Reading a nanobody interface, mutation by mutation

The starting design is a nanobody modelled against an HPF/RaiA family ribosome-associated protein from Lysobacter.

Target sequence: MRIEINHDKNIQFDESVERHVRQTLDNTLARFADQVTRVEVHLHDKNAERRGANDRQCLLEAKVEGRPPLAVSDDADSIGAAITGAAKKLQRRLDTDLGRLH

Starting nanobody: EVQLVESGGGLVEAGGSLRLSCVASGLTSSIIAMAWFRQVPGQEREFVSHIILIGGSTYYADSVKGRFTISRDNAKNAMYLQMNELKPDDTAVYYCAAVNPGSGYLTDEDKYDFWGQGTQVTVSS

Numbering runs sequentially along each chain, not by an antibody scheme. Every structure and binding effect here is inferred by computation rather than observed.

The nanobody lies across the target's strands. In CDR1, S29 touches target H44 and I32 touches target L59. CDR2 covers target E40, H42, H44, E61 and P69, while CDR3 pairs its backbone with target A71 and S73 and extends Y105 toward a helix. Mutations are always in the nanobody, and the residues they contact are the target's. Each candidate is compared with the parent, the best design so far, which stays unless a replacement is stated.

Problem. In CDR3, G104 pairs its backbone with A71, and L106 rests on that same alanine. What follows from G to E at position 104 with L to V at position 106?

Solution. The pair is predicted to be neutral. The candidate cannot be placed reliably, so its contacts offer no explanation.

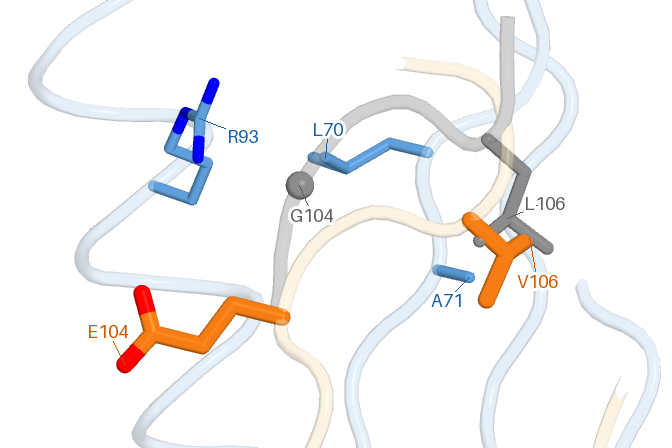
G to E at position 104 and L to V at position 106, overlaid on the parent's pose near target L70, A71 and R93, with old side chains gray, new ones orange and target residues blue. In every panel, a dashed line is a polar contact in that particular model; the text counts only contacts that most of the models share.

Problem. Y105 lies against P68, P69, L70, R93 and D97, and hydrogen-bonds to D97. How does Y to F at position 105 fare?

Solution. It ranks about level. Phenylalanine lacks the hydroxyl, but the pose is too uncertain to show whether that bond is dispensable.

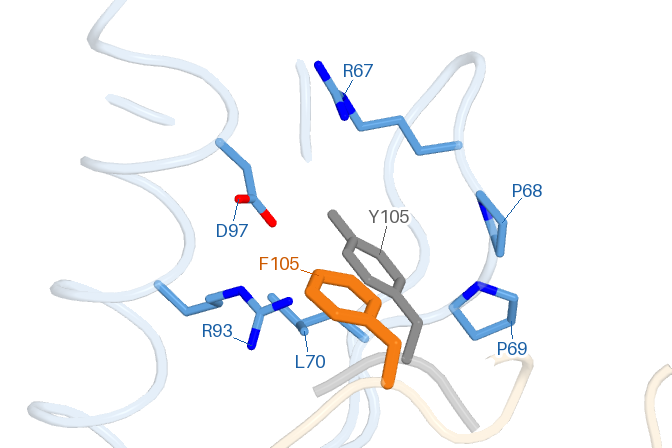
Y to F at position 105, overlaid on the parent's pose near target P68, P69, R93 and D97.

Problem. In CDR2, I54 touches H42 and H44, and its backbone bonds to H42. What about I to V at position 54?

Solution. The calculation is indifferent to the shorter side chain, and again yields no dependable pose.

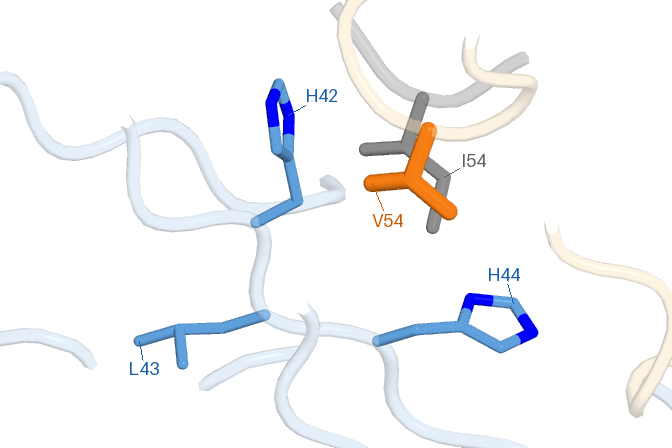
I to V at position 54, beside target H42, L43 and H44.

Problem. I32 touches L59, and the backbone of G102 bonds to S73. What do I to M at position 32 and G to S at position 102 do?

Solution. The candidate is favored by the calculation and becomes the parent. M32 reaches Q57 as well as L59, and S102 keeps the backbone pairing. I54 picks up H7, while Y105 loses R93. Methionine's reach or serine's steadier backbone may help, but neither is isolated.

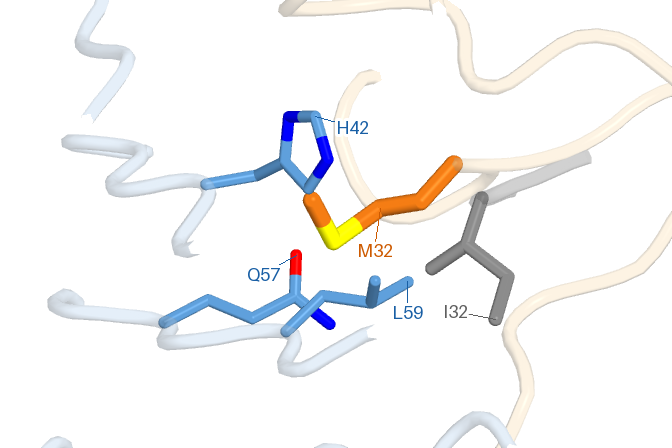
I to M at position 32, beside target H42, Q57 and L59.

Problem. S30 in CDR1 only grazes K46 and Q57. How does S to L at position 30 compare?

Solution. It ranks higher and is carried forward. L30 has no consistent target contact and S29 loses a backbone bond to H44, so the contacts leave the gain unexplained.

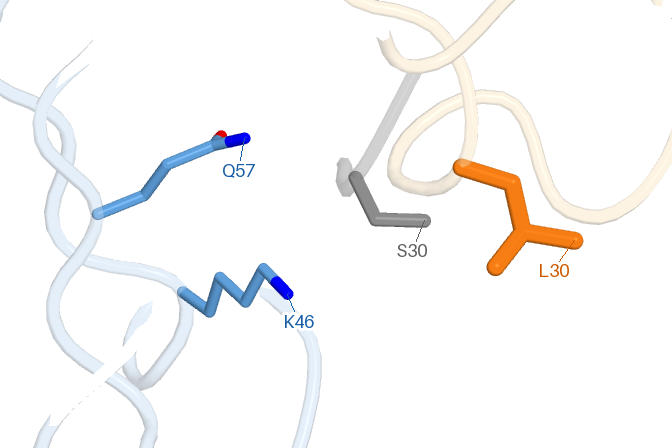
S to L at position 30, near target K46 and Q57.

Problem. S29 now rests against E49. What comes of S to N at position 29?

Solution. The mutation is predicted to be neutral. N29 bonds through its backbone to H44 and through its side chain to the K46 backbone, perhaps only replacing bonds to water.

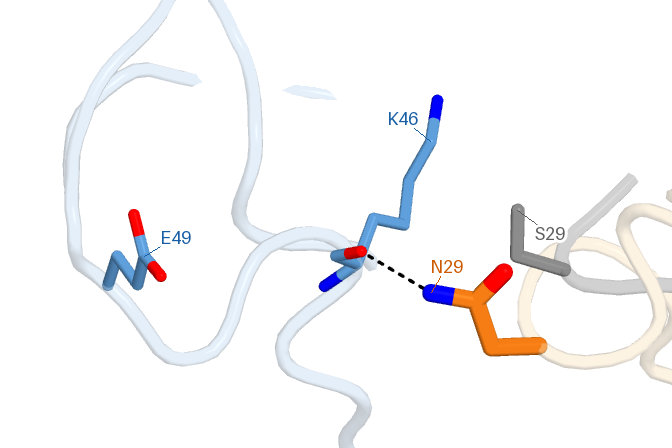
S to N at position 29, near target K46 and E49.

Problem. I52 sits on H42 and L59, and the backbone of S103 bonds to R93. What happens with I to V at position 52 and S to R at position 103?

Solution. The pair is strongly disfavored. V52 keeps H42 but loses L59, as does P101, and M32 leaves H44. R103 keeps the backbone bond but brings positive charge near R93. Thinner packing, repulsion or both could be responsible.

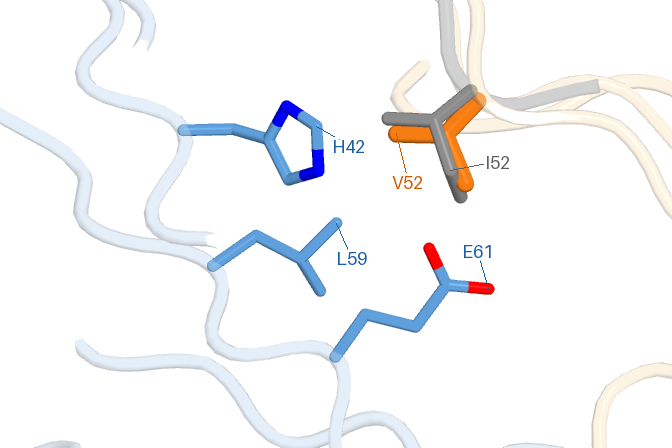
I to V at position 52, beside target H42, L59 and E61.

Problem. L27 in CDR1 has no lasting contact with the target. Does L to Q at position 27 matter?

Solution. The ranking barely moves. Q27 also stays clear, which probably explains the tolerance.

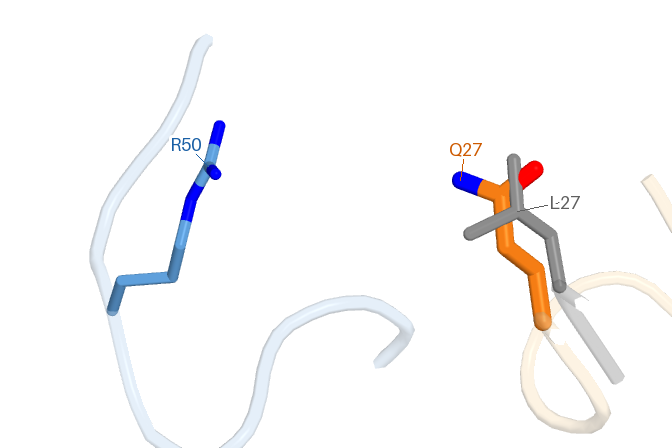
L to Q at position 27, with target R50.

Problem. G104 still pairs with the A71 backbone. What is the effect of G to R at position 104?

Solution. It ranks far lower, with no reliable pose. Glutamate here also left the pose uncertain, though without a drop against the starting design. Close strand pairing may leave little room for a side chain.

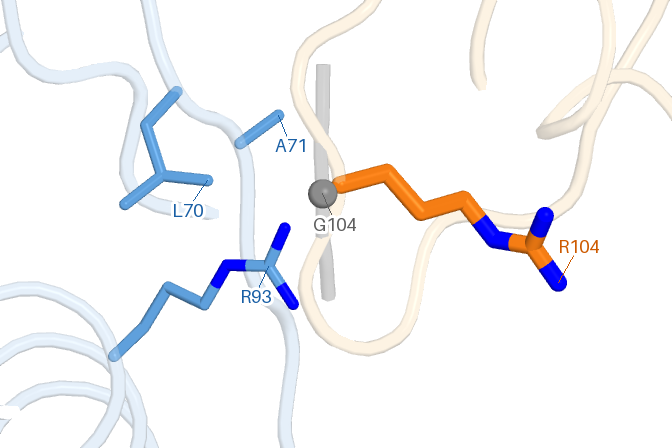
G to R at position 104, near target L70, A71 and R93.

Problem. I52 contacts H42 and L59, and S57 hydrogen-bonds to E40 and E61. How do I to P at position 52 and S to W at position 57 fare?

Solution. They are predicted to be deleterious. The pose shifts: W57 spreads over R38, E40, E61, A62, K63 and P69, but P52 merely brushes E61, and I54 leaves H7 and H44. The broad tryptophan contact apparently cannot repay the lost packing and serine bonds.

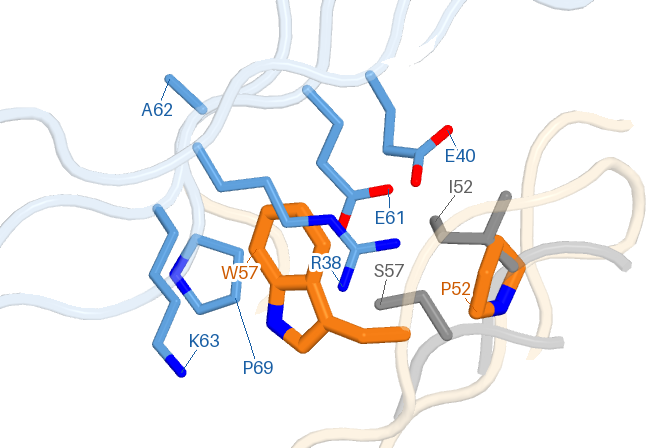
S to W at position 57 and I to P at position 52, with the parent overlaid on the new pose near target R38, E40, E61, K63 and P69.

Problem. Y59 in CDR2 lies against P68 and P69. What does Y to M at position 59 do?

Solution. The calculation strongly disfavors it and finds no convincing pose. Aromatic rings stack well on prolines, and a flexible chain may be a poor substitute.

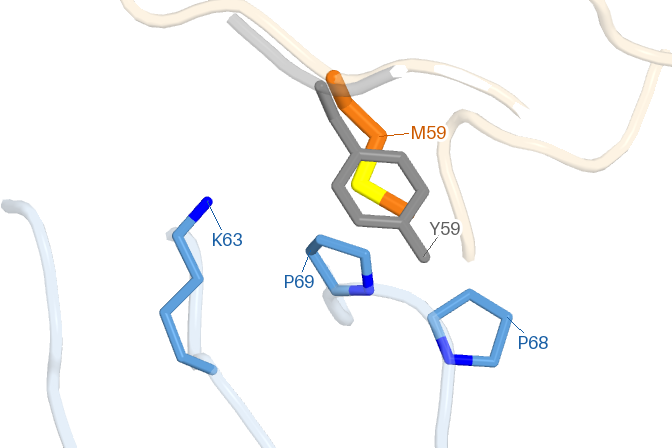
Y to M at position 59, near target K63, P68 and P69.

Problem. S103 reaches R93 through its backbone. What about S to E at position 103?

Solution. Predicted to be beneficial, this candidate becomes the parent. E103 packs against V72 and R93 and forms a salt bridge with R93, so complementary charge is the likely reason.

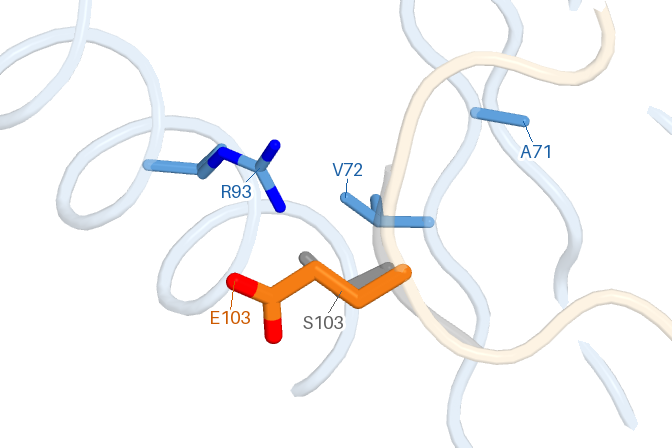
S to E at position 103, beside target A71, V72 and R93.

Problem. L30 makes no regular contact, while I54 touches N6, H7 and H44. What follows from L to S at position 30 with I to V at position 54?

Solution. The candidate ranks lower. S30 stays clear, V54 keeps those neighbors and adds H42, and G55 loses its backbone bond to H42. Earlier results point toward the lost leucine, but this pair cannot establish that.

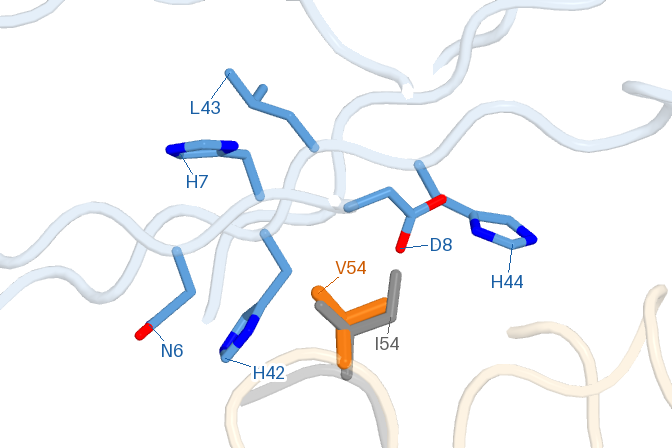
I to V at position 54, among target N6, H7, H42 and H44.

Problem. The backbones of G55 and G104 bond to H42 and A71, respectively. How do G to D at position 55 and G to R at position 104 compare?

Solution. They are predicted to be severely deleterious, and the pose is unresolved. R104 alone was already costly, so the effect of D55 remains unknown.

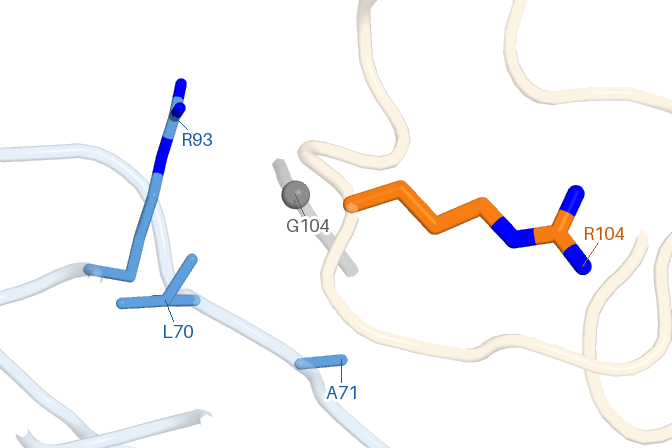
G to R at position 104, near target L70, A71 and R93.

Problem. Y59 still covers P68 and P69. What comes of Y to L at position 59?

Solution. Leucine is disfavored by the calculation. It holds P69 but loses P68, as does T107. H50 gains a bond to E61 while S57 loses its own. As with methionine, hydrophobicity seems insufficient without the ring.

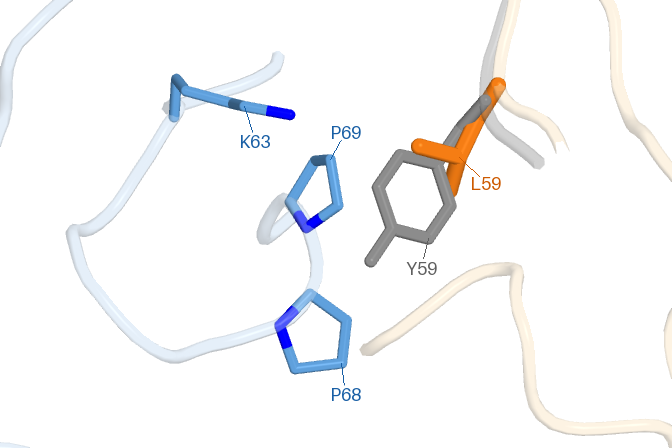
Y to L at position 59, near target K63, P68 and P69.

Problem. S29 now lacks a stable contact, while P101 touches L59 and bonds through its backbone to S73. What do S to N at position 29 and P to S at position 101 do?

Solution. This candidate ranks higher and takes over as parent. N29 again bonds to H44 and the K46 backbone, while S101 only skims Q57 and S73. L30 gains K46, M32 trades H44 for Q57 and L59, and E103 loses its salt bridge to R93. N29 alone was neutral in an earlier parent, so the gain may need S101 or the combination, perhaps by letting the loops resettle.

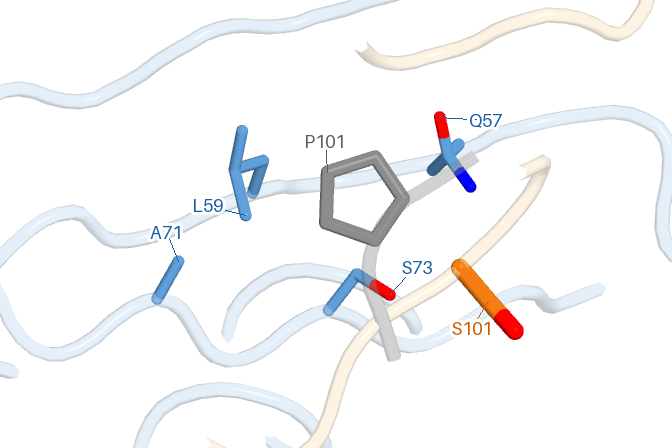
P to S at position 101, near target Q57, L59, A71 and S73.

Problem. H50 in CDR2 hardly reaches E61, and L106 rests on A71. How do H to K at position 50 and L to Y at position 106 fare?

Solution. They rank far lower. K50 forms a salt bridge with E61 and Y106 touches E61 and A71, but I52 loses L59 and L30 loses K46. Crowding or burial of charge may outweigh the new bridge; neither mutation can be blamed alone.

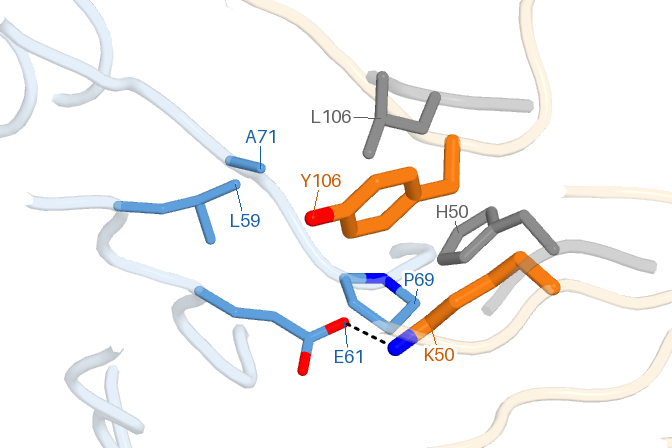
H to K at position 50 and L to Y at position 106, near target L59, E61, P69 and A71.

Problem. With Y59 on P68 and P69, what happens with Y to R at position 59?

Solution. Arginine is heavily disfavored. It keeps P69, loses P68 and approaches the positive K63. Repulsion probably compounds the loss of the ring, which all the substitutions here share.

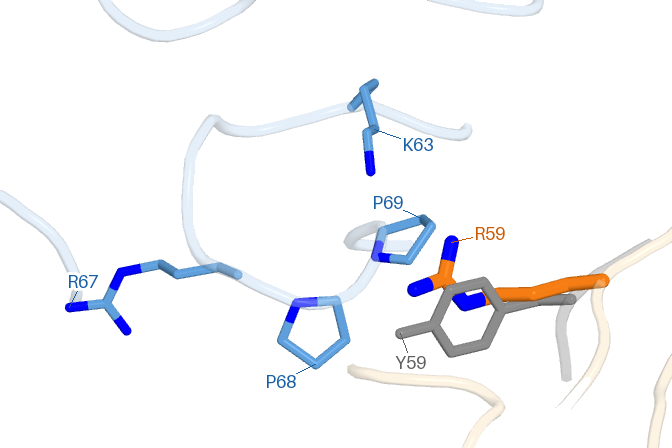
Y to R at position 59, near target K63, R67, P68 and P69.

Problem. I54 now nestles among N6, H7, D8, H42 and H44. What is the effect of I to D at position 54?

Solution. It is predicted to be strongly deleterious. D54 bonds to H42 and H44 but gives up packing on N6, H7 and D8 and puts negative charge near D8. Since valine was tolerated alone, charge and polarity likely matter more than size.

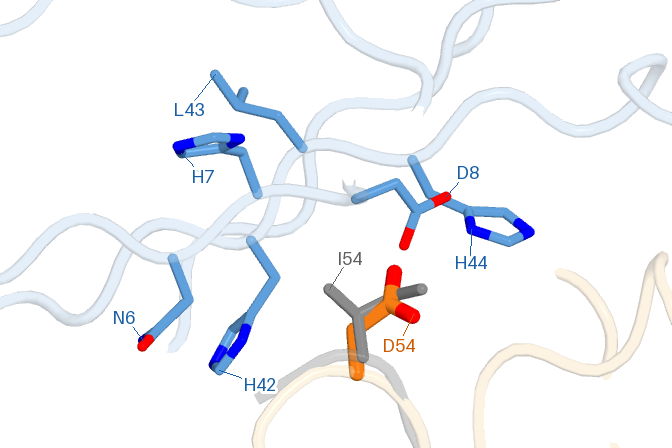
I to D at position 54, among target N6, H7, D8, H42 and H44.

The best design is the last parent, which ranks far higher than the start and has a confidently predicted interface. It carries N29, L30, M32, S101, S102 and E103, the last now forming a salt bridge with target K89.

Final nanobody: EVQLVESGGGLVEAGGSLRLSCVASGLTNLIMAMAWFRQVPGQEREFVSHIILIGGSTYYADSVKGRFTISRDNAKNAMYLQMNELKPDDTAVYYCAAVNSSEGYLTDEDKYDFWGQGTQVTVSS

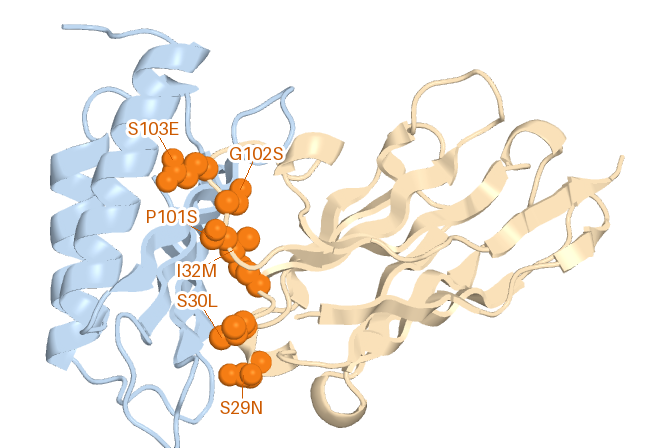
The final complex, with the target pale blue, the nanobody pale orange and side chains that differ from the start as orange spheres.

For this target, the predictions favor CDR3 backbone pairing with A71 and S73, glycine at position 104, and an acidic residue at 103 facing K89 and R93. Y105 bridges the target's proline loop and D97, though the need for its hydroxyl is unsettled. In CDR2 they favor tyrosine at 59 over P68 and P69, branched hydrophobic residues at 52 and 54 around H42, and a small hydrogen-bonding residue at 57 beside E40 and E61. In CDR1 they favor leucine at 30, with M32 and N29 supported only alongside S102 and S101, respectively. They disfavor arginine at 104, nonaromatic residues at 59, like charges near D8 or K63, and added bulk around E61 that comes at the expense of existing packing.